Interviewer: This site on TusB, a sulfurtransferase complex subunit from a Candidatus Manganitrophaceae bacterium, puts a greasy helical surface beside an exposed strand and polar loops. A minibinder has to cover nonpolar side chains while satisfying backbone groups and nearby charges.

The target sequence is: MNKKKTLHILKNKKDQTPLDFIKQIEGAQKIAIILIQNAVLMDLSVLKTQPLVLAEDPCVNIKTSHQKISYEEMLAMIFEYDAVVSW

The starting binder is: SKEEKARKAAALIALKLIKLLSNDFSEAPHGYPEILLIKKGEVEPIFVRVSKEMAEEIKREMEEFKKDFDIDLEYDEKNGILRIIVRAKEN

Folding the sequences together gives this model.
């Protein structure tokens, strides 16, 4: 049984649109979220999906409880996922 | 496989574009993703929302990949969307 997996990459903490979109679909699809750049500061508590944070991003030194990934892991996810959306 | 290599190149290109494009949003995409990569069969288009000037820069950066892959680039100037398709070379 193949479930489609969608990867969302968020880059701008001021952009609410991806959160609104993901909230509507996270019950129906397998969703992964990677936060990069200043989006690592975003509050995603409205979502059920827990995000990943790019460890090499300079903003990462700010306290975060989210799981960290490397650039290599991010590239592997872009390769593996059925759809990749970068906001 | 040749197809797997092309898919890996598309993922690398997508990552490169994600890092290249500013998230400042001063040119404000508004409810649209910047980059969309959809895996469907042998074709994995990358759609990038960019200015004409940036699309030209991206076209120049894609030259390094043309040695190993067939790269189709098409810019829709009216909508500001660059479509990139990465294929394995046929022969």
């Amino acid at each position: 049984m193949n479930k489609k997996k969608t990867l969302h990459i968020l880059k701008n903490k001021k952009d609410q649109t991806p959160l609104d979109f993901i909230k509507q679909i996270e019950g129906a699809q397998k969703i992964a979220i990677i936060l990069i750049q200043n989006a690592v500061l975003m509050d995603l508590s409205v979502l059920k999906t827990q995000p990943l944070v790019l460890a090499e991003d300079p903003c990462v030194n700010i306290k975060t409880s989210h799981q960290k990934i490397s650039y290599e892991e991010m590239l592997a996810m872009i390769f593996e996922y059925d759809a990749v959306v970068s906001w | 496989s040749k197809e797997e290599k092309a898919r890996k190149a598309a993922a690398l290109i997508a990552l490169k574009l994600i890092k290249l494009l500013s998230n400042d949003f001063s040119e404000a995409p508004h409810g649209y993703p910047e980059i969309l990569l959809i895996k469907k069969g042998e074709v994995e288009p990358i759609f990038v929302r960019v200015s004409k000037e940036m699309a030209e820069e991206i076209k120049r950066e894609m030259e390094e990949f043309k040695k190993d892959f067939d790269i189709d680039l098409e810019y829709d100037e009216k909508n500001g969307i660059l479509r990139i398709i990465v294929r394995a070379k046929e022969n």

How is a change judged?

Designer: All structures and outcomes here are computed, not measured, with effects inferred by comparing modelled interfaces. Each step alters the parent sequence, meaning the best design so far.

Interviewer: Begin with L37E, in the binder's first strand.

Designer: L37 rests against target V84 and pairs with it through a backbone hydrogen bond. Glutamate is predicted to destabilize the complex greatly, and the model cannot place the binder reliably. The backbone could still pair, so the likely problem is a charge where nonpolar packing is needed.

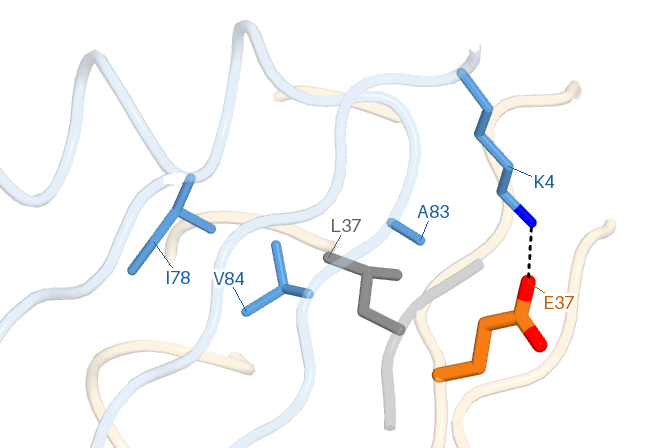
L37E near target I78, A83 and V84, with the old side chain gray, the new one orange and target residues blue. The close-ups each come from a single predicted structure, whose polar contacts are dashed; a bond that most other predictions lack is treated as absent in the text.

Interviewer: What about A11L, in the binder's first helix?

Designer: A11 sits against target I78 and F79. Leucine brings a large predicted loss, with no dependable binding arrangement. Alanine probably lets the helices approach closely, leaving too little room for a longer side chain, however hydrophobic.

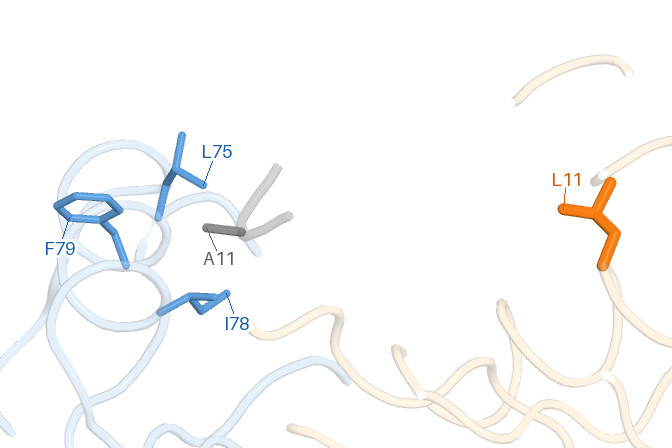
A11L, laid onto the earlier design's pose, with target L75, I78 and F79.

Interviewer: One turn along that helix, what does L15V do?

Designer: L15 lies across target M74, L75 and I78. Predicted binding is weaker with valine, and the binder's placement becomes uncertain. Valine is shorter and less comfortable in a helix, so it may fail to span this patch.

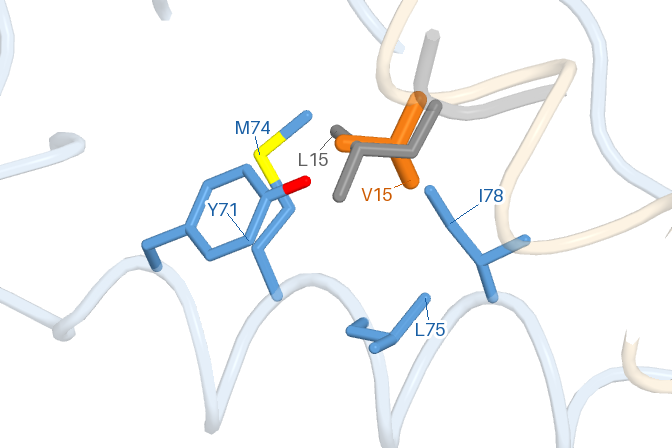
L15V beside target Y71, M74, L75 and I78.

Interviewer: And E34I, back on the binder's strand?

Designer: E34 forms a salt bridge with target K11 and pairs its backbone with target S86. The variant is less likely to bind, by the model, which finds no convincing orientation for it. Isoleucine suits strands but cannot pair with lysine's charge, which suggests the salt bridge matters.

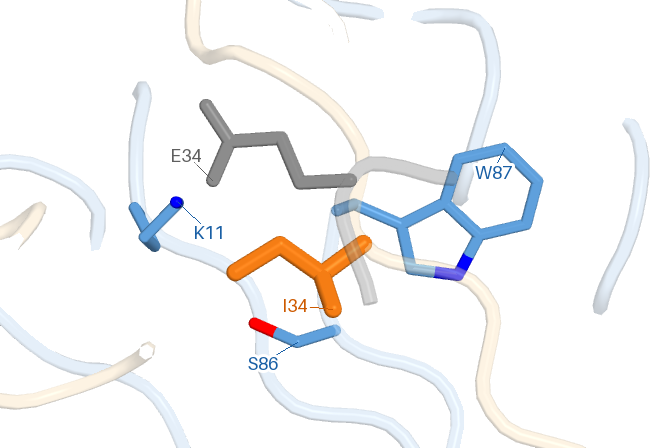
E34I with target K11, S86 and W87.

Interviewer: How does H30I fare?

Designer: H30, in a binder loop, has no consistent contact with the target. Isoleucine gives a large predicted gain, so H30I enters the parent sequence. I30 leans against target D15, while binder I18 trades its contact with target I9 for one with M74. Even aspartate has a nonpolar carbon near its backbone, and isoleucine may fit against that part and steady the loop.

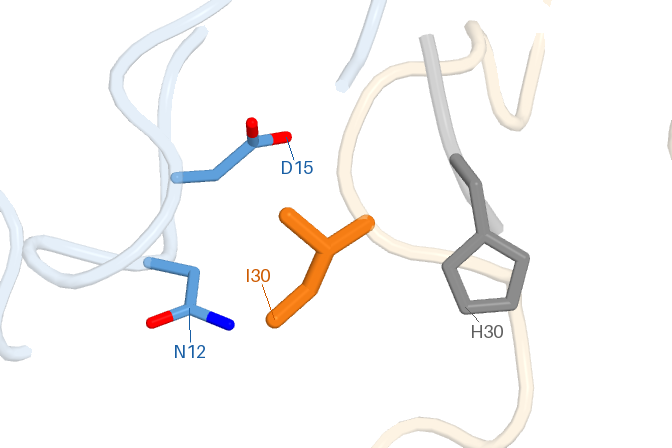
H30I near target N12 and D15.

Interviewer: What happens with L12V?

Designer: L12, on the binder's first helix, touches target L75. Predicted binding is essentially unchanged, and the parent keeps leucine. Valine still reaches L75, and binder I18 regains target I9. This contact apparently tolerates a shorter hydrophobic side chain.

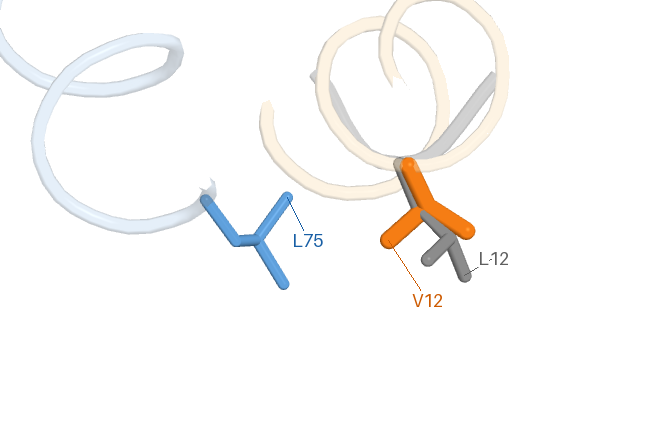
L12V next to target L75.

Interviewer: Return to the binder's loop for I30E.

Designer: I30 rests on target D15. Replacing it with glutamate is predicted to destabilize the complex severely. The two negative charges end up close together, and the backbone of binder G31 loses its hydrogen bond to D15. Repulsion probably displaces the loop.

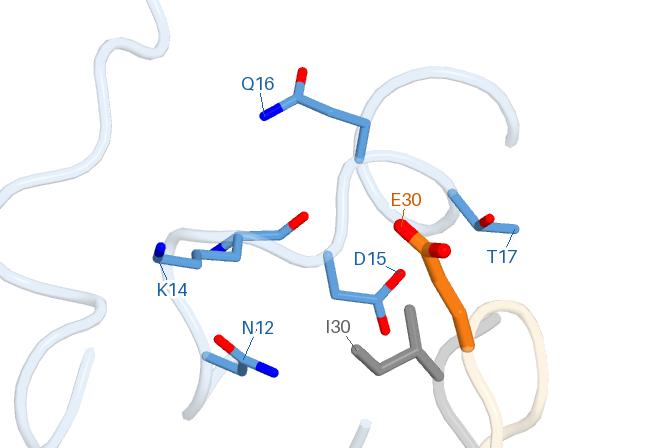
I30E among target N12, K14, D15, Q16 and T17.

Interviewer: What does P33R do?

Designer: P33, just before the binder's strand, nestles against target V85 and W87. With arginine, predicted binding is much weaker and no trustworthy complex emerges. Proline offers a compact nonpolar ring and restricts the backbone. A long, flexible, charged residue likely gives up both advantages.

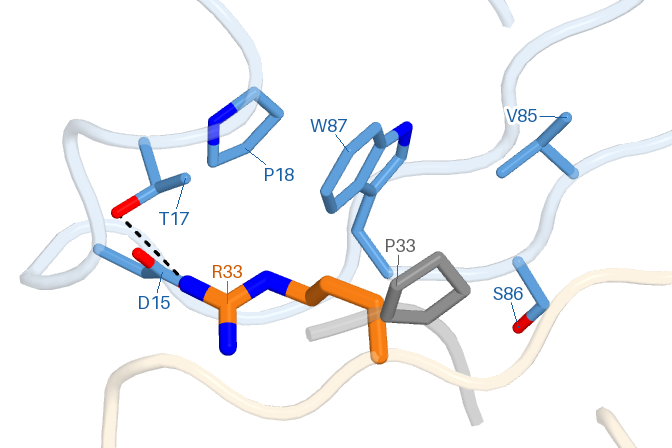
P33R with target D15, T17, V85, S86 and W87.

Interviewer: And S22Y, in the loop after the binder's first helix?

Designer: S22 touches target Q37 and hydrogen bonds to it through the backbone. Tyrosine causes a large predicted loss. Yet it keeps those interactions, and also touches and hydrogen bonds to target D57. The contacts don't explain this result, and show that extra interactions need not improve a design.

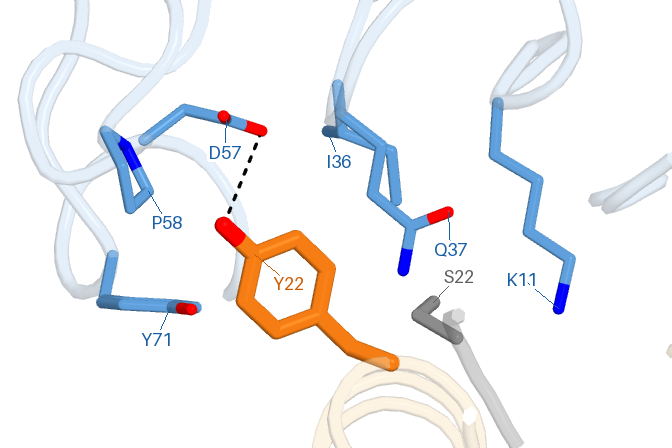
S22Y near target K11, Q37, D57 and Y71.

Interviewer: How about L15W?

Designer: In the current parent, binder L15 meets target Y71, M74, L75 and I78. Tryptophan makes the design far less likely to bind, by the model. It misses M74, and its binder neighbors lose contacts too: L12 with target L75, I18 with M74, and K19 with Y71. The ring probably props the helices apart. Together with the valine result, this suggests leucine's size and shape suit the patch.

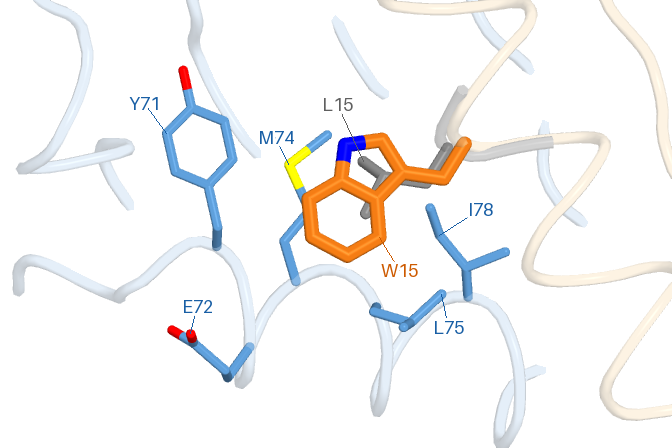
L15W against target Y71, M74, L75 and I78.

Interviewer: What does the model make of P33D?

Designer: This again replaces the binder proline lying against target V85 and W87. The predicted loss is large, and the binder's position is unresolved. With either charge faring poorly, losing proline's shape and nonpolar surface seems a better explanation than the sign of the charge.

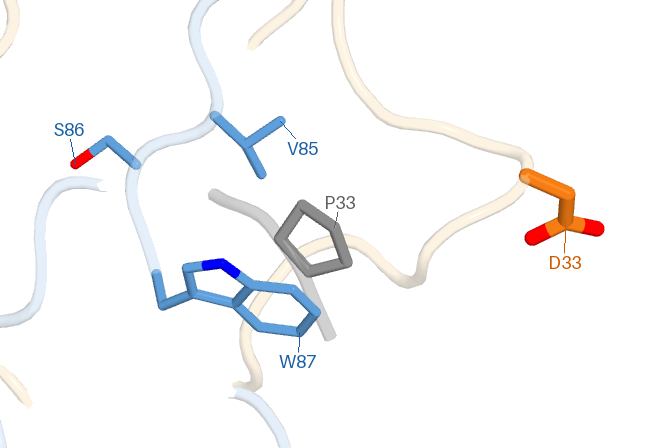
P33D, laid onto the earlier design's pose, with target V85, S86 and W87.

Interviewer: And S26I?

Designer: S26, in the binder's loop, only grazes target K11. Predicted binding is far weaker with isoleucine, which finds no lasting partner on the target. So slight a contact hardly accounts for that. The loop may need a small or polar residue to hold its shape.

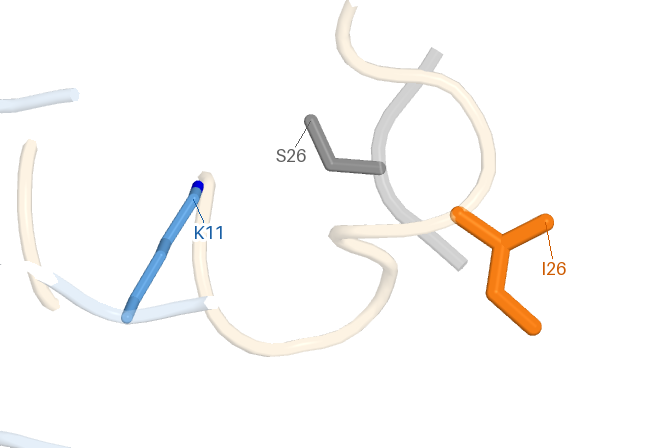
S26I near target K11.

Interviewer: What follows from L12P?

Designer: Binder L12 contacts target L75 from within the helix. Proline is predicted to destabilize the complex sharply, leaving no well-defined docking. Since valine is tolerated, the likely cause is the backbone: proline lacks the amide hydrogen a helix needs and can kink it.

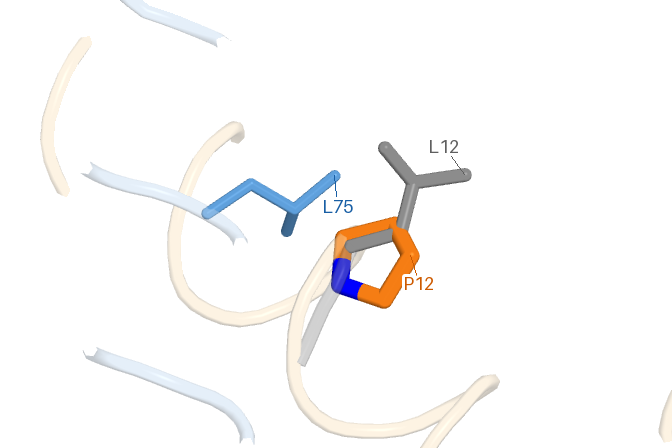
L12P beside target L75.

Interviewer: Take L36V, on the binder's strand.

Designer: L36 makes only glancing contact with target V84 and V85. Valine is predicted to stabilize the complex, so it joins I30 in the parent sequence. Its contacts are just as faint and don't explain the gain. Valine branches next to the backbone and favors strands, so it may help hold this segment ready to pair.

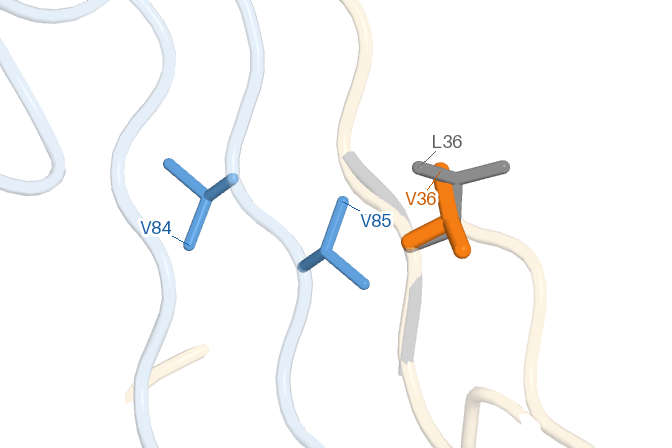
L36V with target V84 and V85.

Interviewer: What about P33F?

Designer: Binder P33 still lies against target V85 and W87. Phenylalanine is much less likely to support binding, by the model, and no reliable arrangement appears. Nonpolar character alone is evidently insufficient. All the replacements remove proline's backbone constraint and compact ring, and either could be what counts.

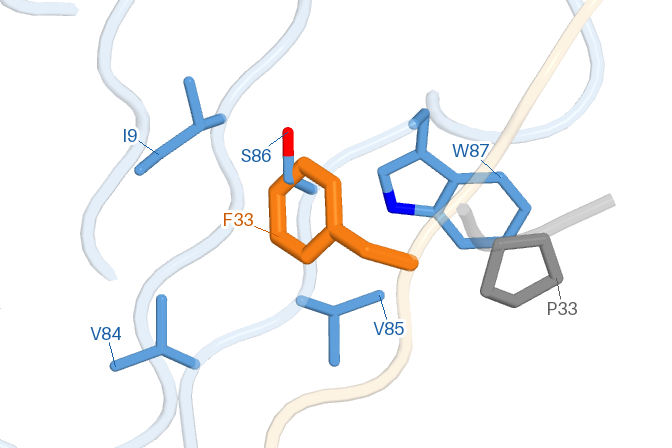
P33F, laid onto the earlier design's pose, with target I9, V85 and W87.

Interviewer: How does A14V compare with the parent?

Designer: A14, in the binder's first helix, just brushes target I78. There is no clear predicted gain or loss, so alanine stays. Valine contacts I78 more fully, and binder S22 gains a backbone hydrogen bond to target Q37. However, binder N23 loses its backbone bond to Q37, along with its hydrogen bond and packing with target K11. These effects may cancel.

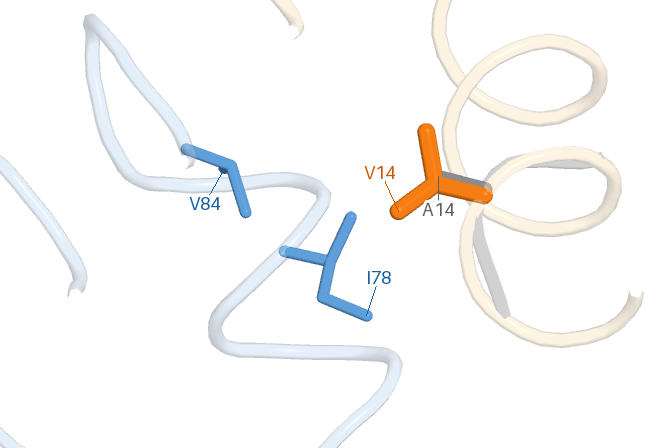
A14V near target I78 and V84.

Interviewer: And E4L, near the start of that helix?

Designer: Binder E4 lies against target F79. Predicted binding stays about level with leucine, and the change is not kept. L4 also touches F79, while binder I35 loses its packing against target S86. Glutamate's carbon stem may already supply what this peripheral contact needs.

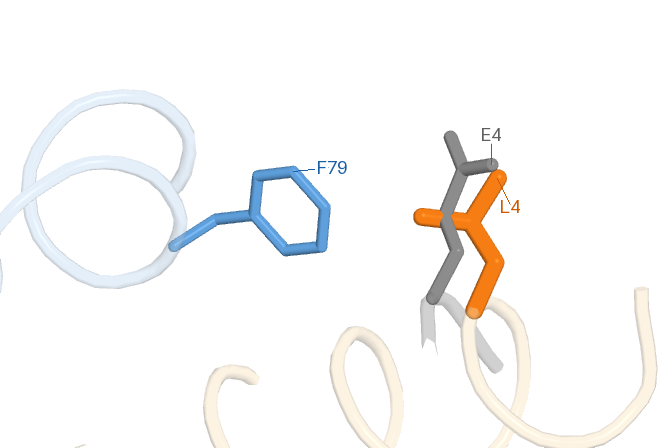
E4L beside target F79.

Interviewer: What does I30F do?

Designer: Binder I30 sits against target D15. Phenylalanine gives much weaker predicted binding. It reaches target N12 and K14 as well as D15, but binder N23 loses its packing against target K11. The broad ring may distort the fit between these loops. Histidine and glutamate also trail isoleucine, suggesting a preference for a compact aliphatic group.

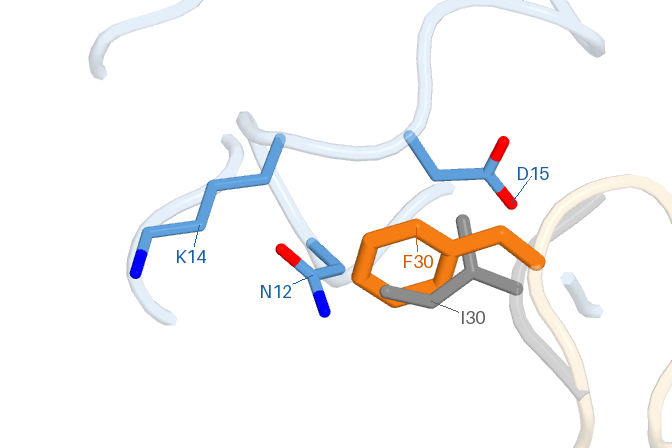
I30F among target N12, K14 and D15.

Interviewer: And R7L, on the binder's first helix?

Designer: R7 rests against target F79 and hydrogen bonds to its backbone. Leucine brings a predicted loss. It keeps the packing but cannot make that bond, and binder N23 loses its contacts with target K11 and its backbone bond to Q37. Those N23 losses also accompany the neutral A14V, so arginine's missing hydrogen bond is the likelier cause.

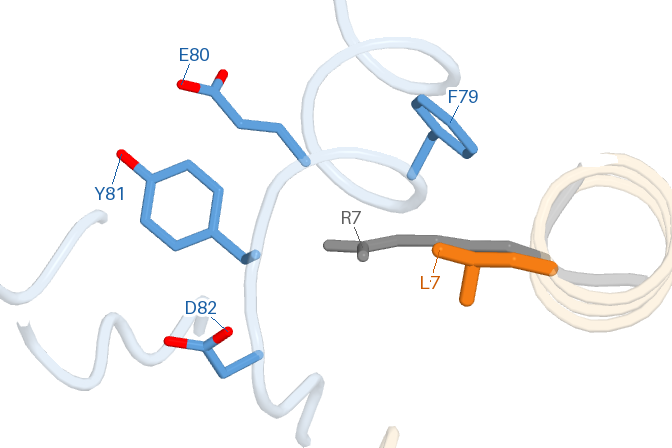
R7L with target F79, E80, Y81 and D82.

Interviewer: Which design comes out best overall?

Designer: The one carrying H30I/L36V. It has a confidently modelled interface and much stronger predicted binding than the start.

Its sequence is: SKEEKARKAAALIALKLIKLLSNDFSEAPIGYPEIVLIKKGEVEPIFVRVSKEMAEEIKREMEEFKKDFDIDLEYDEKNGILRIIVRAKEN

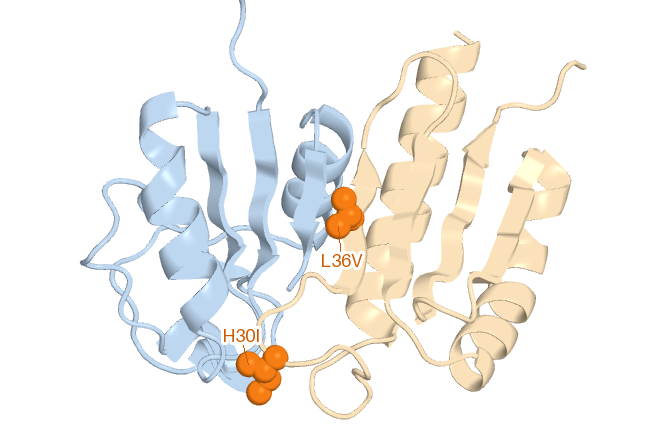
The whole final complex, with the target pale blue, the binder pale orange and the side chains that differ from the start as orange spheres.

Interviewer: What does this target want from a binder?

Designer: The predictions favor a closely fitted helix over target Y71, M74, L75, I78 and F79. On the binder, that means a small alanine at 11, leucine at 15, and arginine at 7 to reach the backbone of F79. Positions 4, 12 and 14 allow some variation, though proline at 12 is disfavored.

They also favor a binder strand paired with target D82, V84 and S86, with nonpolar L37 against V84, E34 opposite target K11, and valine at 36. In the binder's loops, they favor proline at 33 against target V85 and W87, isoleucine at 30 against target D15, and the small serines at 22 and 26.

By the model, the things to avoid are charge against the nonpolar surfaces, an acid beside target D15, and extra bulk at binder positions 11, 15, 22, 26, 30 and 33, even when it adds contacts.